# Side-chain changes in an antibody Fv against a nuclear transport factor 2 family protein

The site on this nuclear transport factor 2 family protein, from a Deltaproteobacteria bacterium, posed a problem of mixed chemistry. Nonpolar side chains lay among charged ones, so a binder had to balance the benefit of covering greasy surface against the cost of stripping water from charges.

Target sequence: MSDTSGALAADREFFKALTDGNGDALNRLLADDFILIDVMRGMEVAKTALVELVGSGQLKFESITPADVHERRYGPTAIVSGRTTMRMRFEQTSVTVQSRYVHIYIEDHGSWRMVSAQGTQIAEG

Starting Fv: VH: EVQLVQSGGDLVQPGGSLRLSCAVSGFSLNTFQMTWVRQAPGRGLEWVSLIGVDGRTYYADSVKGRFTISRDNSKNTLYLQMNSLRVEDTAVYYCARDAYFFFIHAGMDYWGQGTLVTVSS VL: DIQMTQSPSALSASVGDRVTITCQASQDVGALLNWYQQKPGKAPKLLIYDSSNRATGVPSRFSGGGSGTDFTFTISSLQPEDIATYYCHQGLNSPSTFGQGTKVELK

Predicted starting complex, target first:
């Protein structure tokens, strides 16, 4: 088993929520002011947009394979870093993306919520 | 299956007002950036306005202060409220879905059929 | 505002000819440059997004390339159904802007 912390467990549940298309789980895992910076274009994606796209099935994560995952803790803040290979589909368009990522979590009453995510596309994994 | 059906075009006098509608189906309006583009007779395409997924709105300088883009997610309908109309606003107006996605950006991939707005004395 | 300049403004070509249209941006737009086809009386149709990617269902005779300020759009073998006006479009900054269009006609 990997080292456990609230943030590392939350990070695993985040990837599972994406691959399961589970908008309700995603809604619980993300802070209300969550912003993701898009790995392919650098555009900001708000919580409501991500939850709707995933929960409606418009954006499908066919697989997400994280690797080299580690955490740095700063009081109630945790920074999770790693690599992913993701297979994604929208309508008839499919893409595979390799990236390095950072996810930032804050602790709130024993729960860890993601407040920020950013990925950087890499050419090979 | 994705459709954008426009309505609300008319002949109006300068200084008048008009509201254009763009009813969408096959996707949820609040998950895409939505855009209005216009084309004056015999002219090229001109971007008019957009509303982002986060609800922020942007306007071309030529319409700023006079036009308002909005959406009603419960009706899955995009609107363009046009006030203080001028003769130079005469154009076919198109709504378009901008394929601005989380990981994939595909430009304006679906367009409405266009609606003519004529502003003349 | 980013100015988009297309060249030529019009051209005539025969079926089977290679057609090339250029688009120059007044500022670096990276690869955020799209190409649209518009047939008379119809809404525009997205052909190429992000400089070189064909939209779904677009025939392989259509291609695009370039980055920064200089972009090209090519029809490798012109077909009668390709008679249209073609527009480049930058999506980097608001206001997003279109080129003035290139009208393609049959000889």
């Amino acid at each position: 088993m990997s080292d456990t912390s609230g943030a590392l467990a939350a990070d695993r549940e985040f990837f599972k929520a994406l691959t399961d298309g589970n908008g309700d789980a995603l809604n619980r895992l993300l802070a209300d002011d969550f912003i993701l910076i898009d790995v392919m274009r650098g555009m900001e994606v708000a919580k409501t947009a991500l939850v709707e796209l995933v929960g409606s099935g418009q954006l499908k994560f066919e697989s997400i394979t994280p690797a080299d995952v580690h955490e740095r803790r700063y009081g109630p803040t945790a920074i999770v870093s790693g690599r992913t290979t993701m297979r994604m589909r929208f309508e008839q368009t499919s893409v595979t993306v390799q990236s390095r990522y950072v996810h930032i979590y804050i602790e709130d009453h024993g729960s860890w919520r993601m407040v920020s995510a950013q990925g950087t596309q890499i050419a090979e994994g | 299956e994705v459709q954008l059906v426009q309505s609300g075009g008319d002949l109006v006098q300068p200084g008048g007002s008009l509201r254009l509608s763009c009813a969408v189906s096959g996707f949820s309006l609040n998950t895409f950036q939505m855009t209005w583009v216009r084309q004056a007779p015999g002219r090229g395409l001109e971007w008019v306005s957009l509303i982002g997924v986060d609800g922020r709105t942007y306007y071309a300088d030529s319409v700023k202060g006079r036009f308002t883009i909005s959406r009603d997610n419960s009706k899955n309908t995009l609107y363009l409220q046009m006030n203080s109309l001028r003769v130079e606003d005469t154009a076919v107006y198109y709504c378009a879905r901008d394929a601005y996605f989380f990981f994939i950006h595909a430009g304006m991939d679906y367009w409405g059929q266009g609606t003519l707005v004529t502003v003349s004395s | 505002d980013i100015q988009m300049t297309q060249s030529p403004s019009a051209l005539s070509a025969s079926v089977g000819d290679r057609v090339t249209i250029t688009c120059q941006a007044s500022q670096d737009v990276g690869a955020l440059l799209n190409w649209y086809q518009q047939k008379p009386g119809k809404a525009p149709k997205l052909l190429i997004y992000d400089s070189s990617n064909r939209a779904t269902g677009v025939p392989s005779r259509f291609s695009g390339g370039g980055s920064g300020t200089d972009f090209t759009f090519t029809i490798s073998s012109l077909q009668p159904e390709d008679i249209a006006t073609y527009y480049c479009h930058q999506g980097l900054n608001s206001p997003s802007t279109f080129g003035q269009g290139t009208k393609v006609e049959l000889k």

All structures were modelled, and each mutation's effect on binding was calculated rather than measured. Residues were numbered sequentially along each chain. Binder residues are marked heavy or light, and all others belong to the target. Each mutant was compared with the template, the best design up to that point.

## Heavy R97S

Heavy R97S, at the base of CDR-H3, was predicted to be damaging. It removed a long, positively charged side chain, but neither design could be placed reliably on the target, so no contact explained the loss.

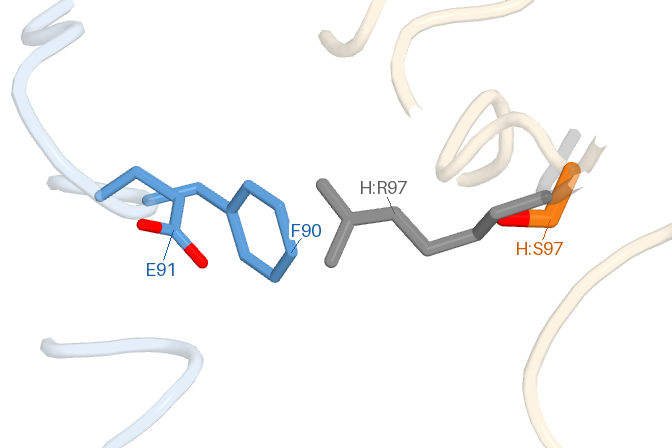
Heavy R97S is shown near target F90 and E91, with the old side chain gray, the new one orange and target residues blue. Only one of the repeated predictions is pictured each time, with dashes for its possible hydrogen bonds; a bond that most other predictions lack is treated as absent in the text.

## Heavy Y100F

Heavy Y100F in CDR-H3 was predicted to be tolerated. Removing the hydroxyl left the binding geometry uncertain, and the template was kept.

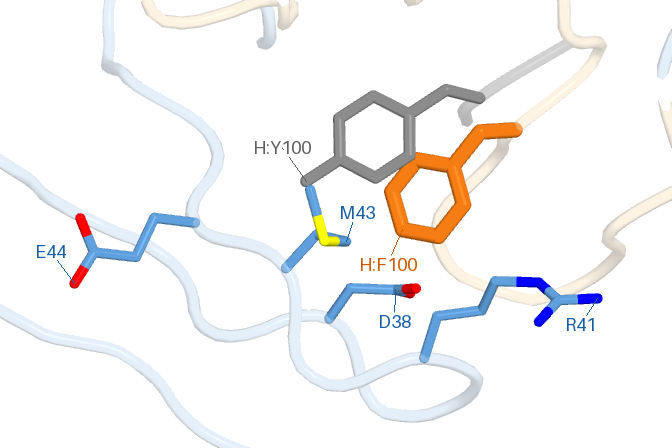
Heavy Y100F is shown with target D38, R41, M43 and E44.

## Light D50G

The calculation was indifferent to light D50G in CDR-L2. Deleting the acidic side chain produced no dependable placement, and the mutation was set aside.

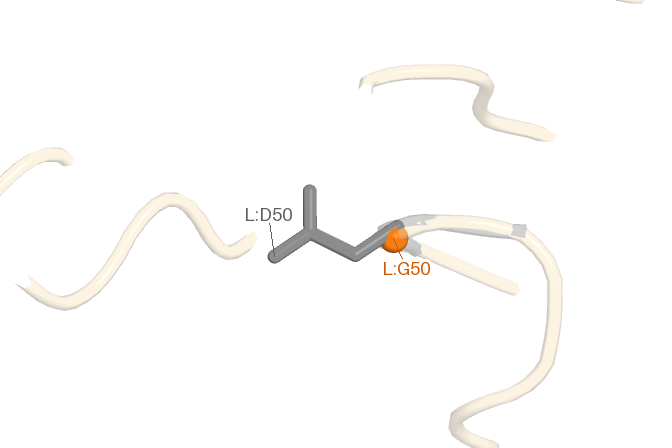
Light D50G is shown with the old binder overlaid on the new pose and no target residue near enough to draw.

## Heavy F103T

Heavy F103T was predicted to be tolerated, without benefit. A small polar residue replaced a ring in CDR-H3, but the complex remained too uncertain to interpret.

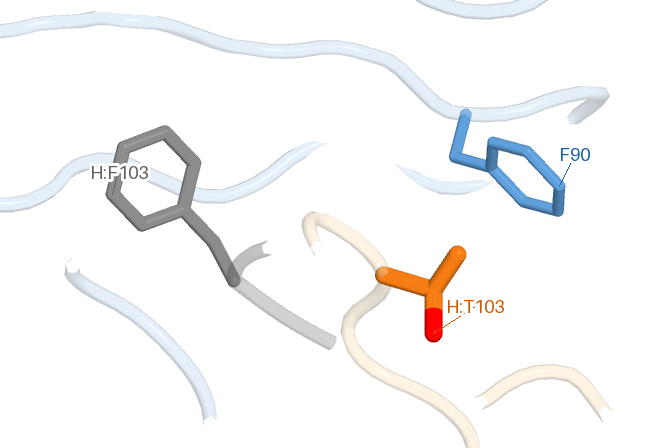
Heavy F103T is shown near target F90, with the old binder overlaid on the new pose.

## Heavy F102L

Heavy F102L, also in CDR-H3, was neutral in the calculation. Leucine kept the position hydrophobic, although neither model offered trustworthy contacts.

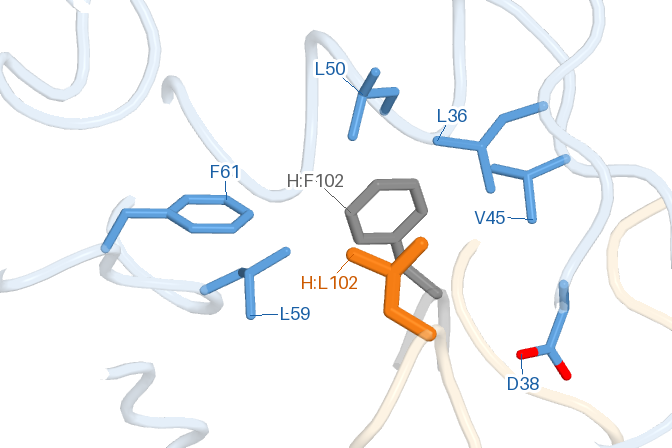
Heavy F102L is shown with target L36, D38, V45, L50, L59 and F61.

## Heavy R97I

The calculation disfavored heavy R97I, and the starting Fv remained the template. Contacts were again undefined. Because both polar serine and hydrophobic isoleucine fared worse, the charge or reach of arginine probably mattered.

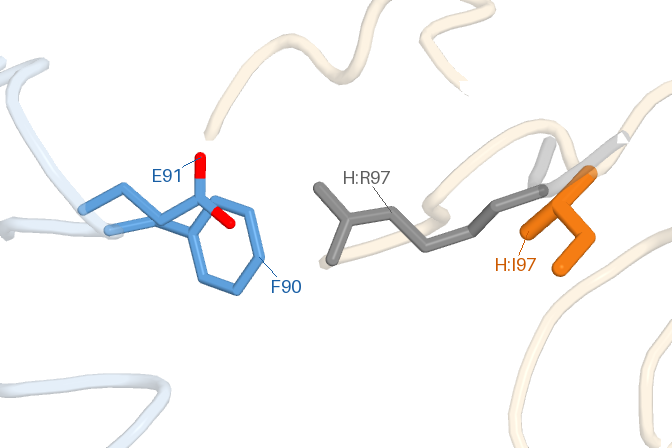
Heavy R97I is shown beside target F90 and E91.

## Heavy N30F/I104F

Heavy N30F/I104F was predicted to be advantageous and became the template. The Fv now adopted a well-defined position. Heavy F30 in CDR-H1 rested against helical residues A49 and E52, while heavy F104 in CDR-H3 lay among L59, M88, R89, F90, T93 and V95. A broad ring plausibly suited this largely nonpolar patch, but the gain could not be assigned to either mutation alone.

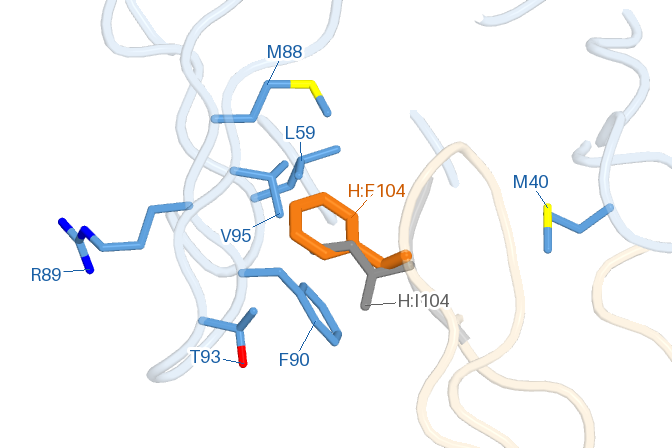
Heavy I104F is shown with target M40, L59, M88, R89, F90, T93 and V95.

## Heavy Q33L

In CDR-H1, heavy Q33L was predicted to be tolerated but was not adopted. Glutamine and leucine both touched M43, suggesting that either could cover the methionine. An added contact between heavy F102 and V45 brought no evident benefit.

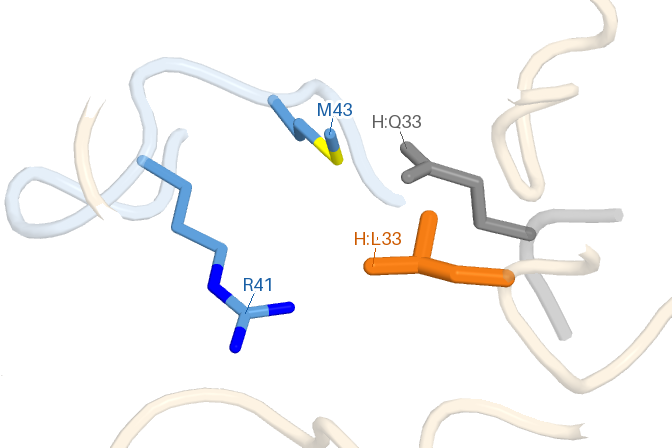
Heavy Q33L is shown with target R41 and M43.

## Heavy F32L

Heavy F32L was favored by the calculation and carried forward. This CDR-H1 position met F90 both before and after, while heavy F103 lost contact with M86. The smaller leucine may have fitted more easily, but the contacts did not explain the improvement.

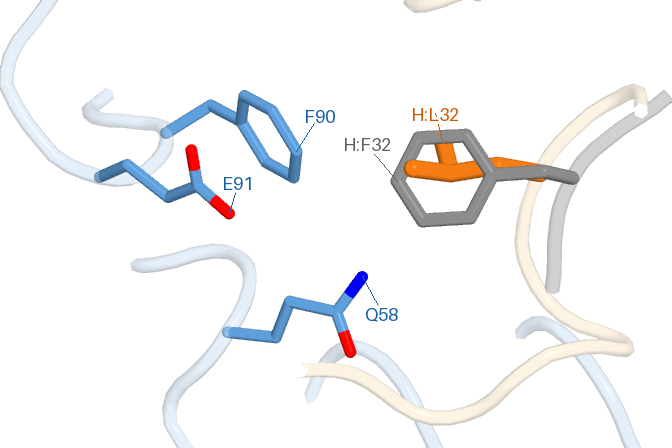
Heavy F32L is shown near target Q58, F90 and E91.

## Heavy F103Y

Heavy F103Y was predicted to be advantageous and entered the template. The ring kept its contacts with M88, V97 and Q121 and exchanged M40 for V39 and M86. Elsewhere, heavy A99 reached F90, heavy Y100 reached M40, and a close approach between the negative charges of heavy D54 and target E44 disappeared. Tyrosine may have suited the border between nonpolar and polar surface, although no hydrogen bond appeared for its hydroxyl and the benefit could have been indirect.

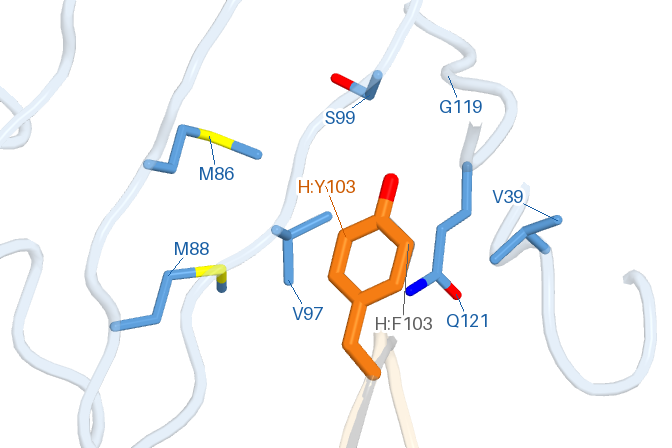
Heavy F103Y is shown with target V39, M86, M88, V97, S99, G119 and Q121.

## Heavy A106I

The calculation favored heavy A106I in CDR-H3, and it was retained. Alanine had made no persistent contact, whereas isoleucine reached F90 and T93. Light T56 also met Q92. The larger branched side chain probably extended the hydrophobic packing around heavy F104.

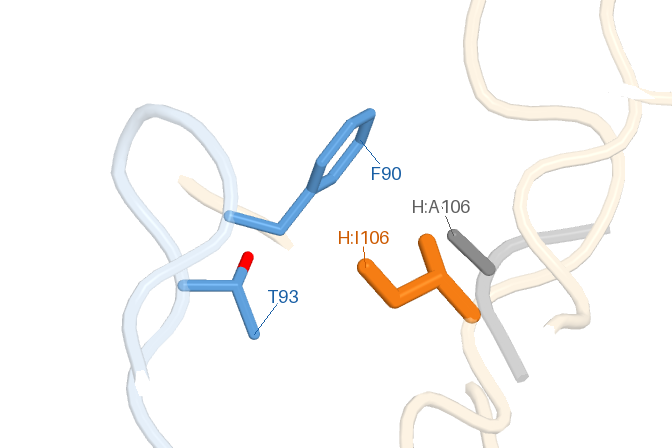
Heavy A106I is shown beside target F90 and T93.

## Heavy F104M/light Y49T

Heavy F104M/light Y49T was predicted to be damaging and was discarded. Methionine preserved packing against M88, R89, F90 and V95 but lost L59 and T93. In the framework, light Y49 had grazed T93, which threonine no longer did. Heavy T31 also lost its hydrogen bond to Q58.

A new salt bridge from heavy D98 to R41 did not compensate, nor did contacts of heavy Q33 with M43 and heavy Y103 with S99. Thinner coverage around T93 was a plausible cause, but either mutation could have been responsible.

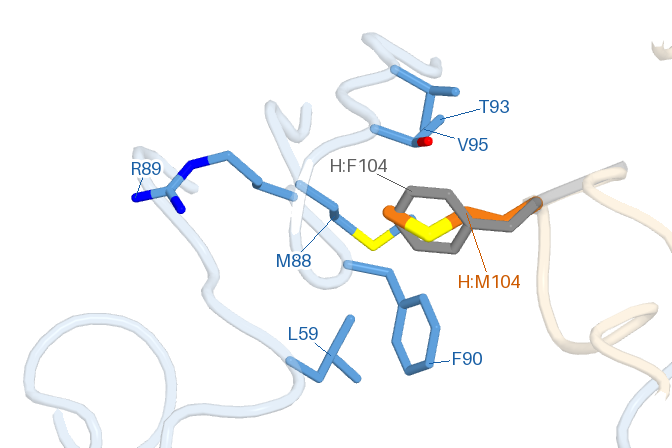
Heavy F104M is shown with target L59, M88, R89, F90, T93 and V95.

## Heavy F104R

Heavy F104R was strongly disfavored by the calculation and rejected. Of the phenylalanine's partners, arginine kept only V95. The disruption spread along CDR-H3: heavy F102 lost its backbone hydrogen bond to D38, heavy Y103 left Q121, and heavy I106 left F90. New packing of heavy Y100 against D38, and of heavy F101 against L59 and M88, did not offset this. The nonpolar patch was probably a poor environment for a charge.

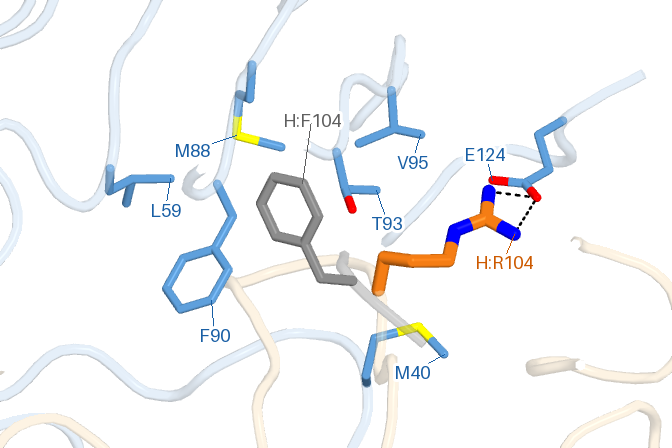
Heavy F104R is shown with target M40, L59, M88, F90, T93, V95 and E124.

## Light S94L

Light S94L in CDR-L3 was predicted to be advantageous and joined the template. Serine had lacked a stable partner, while leucine lay against R41, perhaps covering the aliphatic part of that side chain. Heavy Q33 gained a hydrogen bond to R41 and packing with M43, and heavy V53 met V45, although light T56 left Q92. Nonpolar cover combined with a polar partner seemed to suit the arginine's dual character.

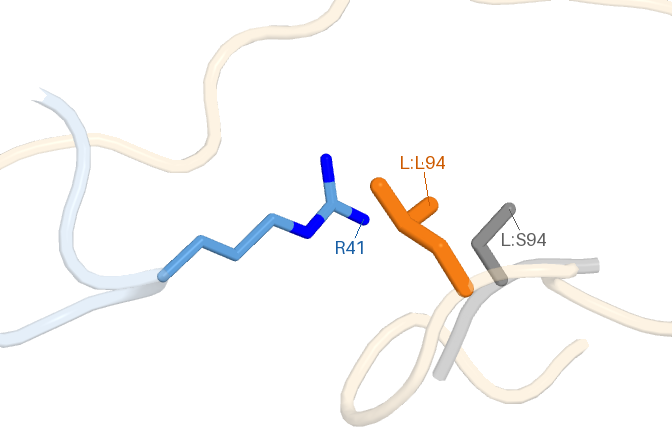
Light S94L is shown beside target R41.

## Light L32W

Light L32W in CDR-L1 was predicted to be tolerated, leaving the template unchanged. Both side chains contacted M40, and the larger indole found no further partner, which may explain why its bulk added nothing.

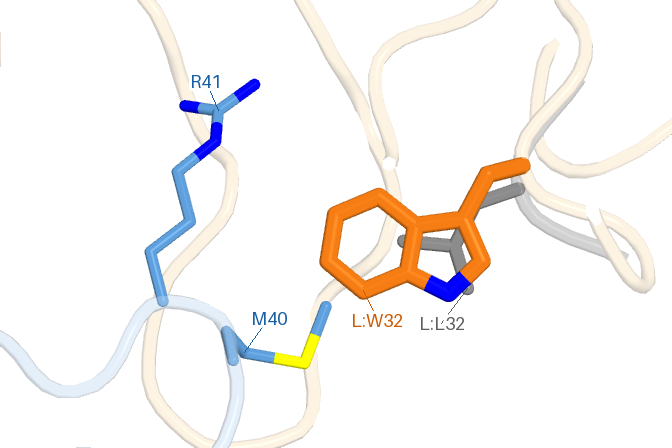
Light L32W is shown with target M40 and R41.

## Heavy F102L on the updated template

Tested in this background, heavy F102L was again neutral in the calculation and was not kept. Packing against L36, D38, V45, L50 and L59 disappeared, while the backbone hydrogen bond to D38 survived. The contacts did not explain why the loss cost so little, though the backbone may have mattered more than the ring.

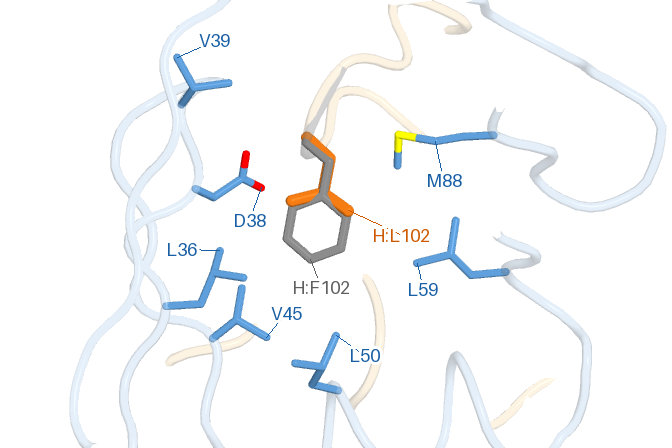
Heavy F102L is shown with target L36, D38, V39, V45, L50, L59 and M88.

## Heavy N30F/F32L/F103Y/I104F/A106I with light S94L

The best design combined these mutations. It was strongly favored over the starting Fv by the calculation, and its interface was modelled with confidence.

Final Fv: VH: EVQLVQSGGDLVQPGGSLRLSCAVSGFSLFTLQMTWVRQAPGRGLEWVSLIGVDGRTYYADSVKGRFTISRDNSKNTLYLQMNSLRVEDTAVYYCARDAYFFYFHIGMDYWGQGTLVTVSS VL: DIQMTQSPSALSASVGDRVTITCQASQDVGALLNWYQQKPGKAPKLLIYDSSNRATGVPSRFSGGGSGTDFTFTISSLQPEDIATYYCHQGLNLPSTFGQGTKVELK

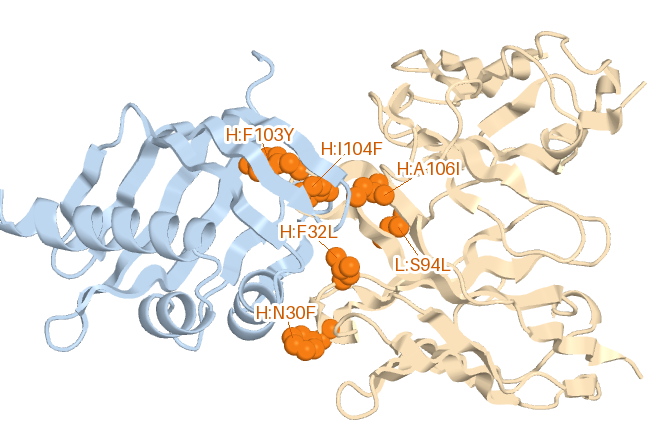
The whole final complex is shown with the target pale blue, the binder pale orange and side chains that differ from the start as orange spheres.

## What the predictions favored at this site

The predictions favored hydrophobic coverage of the patch around M88, F90, T93 and V95, mainly by CDR-H3. The preferred residues were phenylalanine at heavy 104, tyrosine at heavy 103 and isoleucine at heavy 106, with leucine at heavy 32 also meeting F90. Heavy F30 covered the helix at T48, A49 and E52, although its contribution was never isolated.

Charged target residues had complementary partners in the final model. Heavy R97 formed a salt bridge with E91 while lying against F90, which offered a reason for preferring arginine there, and heavy R56 paired with E44. R41 received a salt bridge from heavy D98, hydrogen bonds from heavy Q33 and the light G91 backbone, and nonpolar cover from light L94.

The calculations argued against replacing heavy R97 with shorter uncharged residues, against removing the rings of heavy F104 and light Y49 together, and most strongly against arginine at heavy 104. Extra bulk was favored where it created a contact, as at heavy 106 and light 94, whereas an aromatic ring gave no predicted advantage over leucine at light 32 or heavy 102.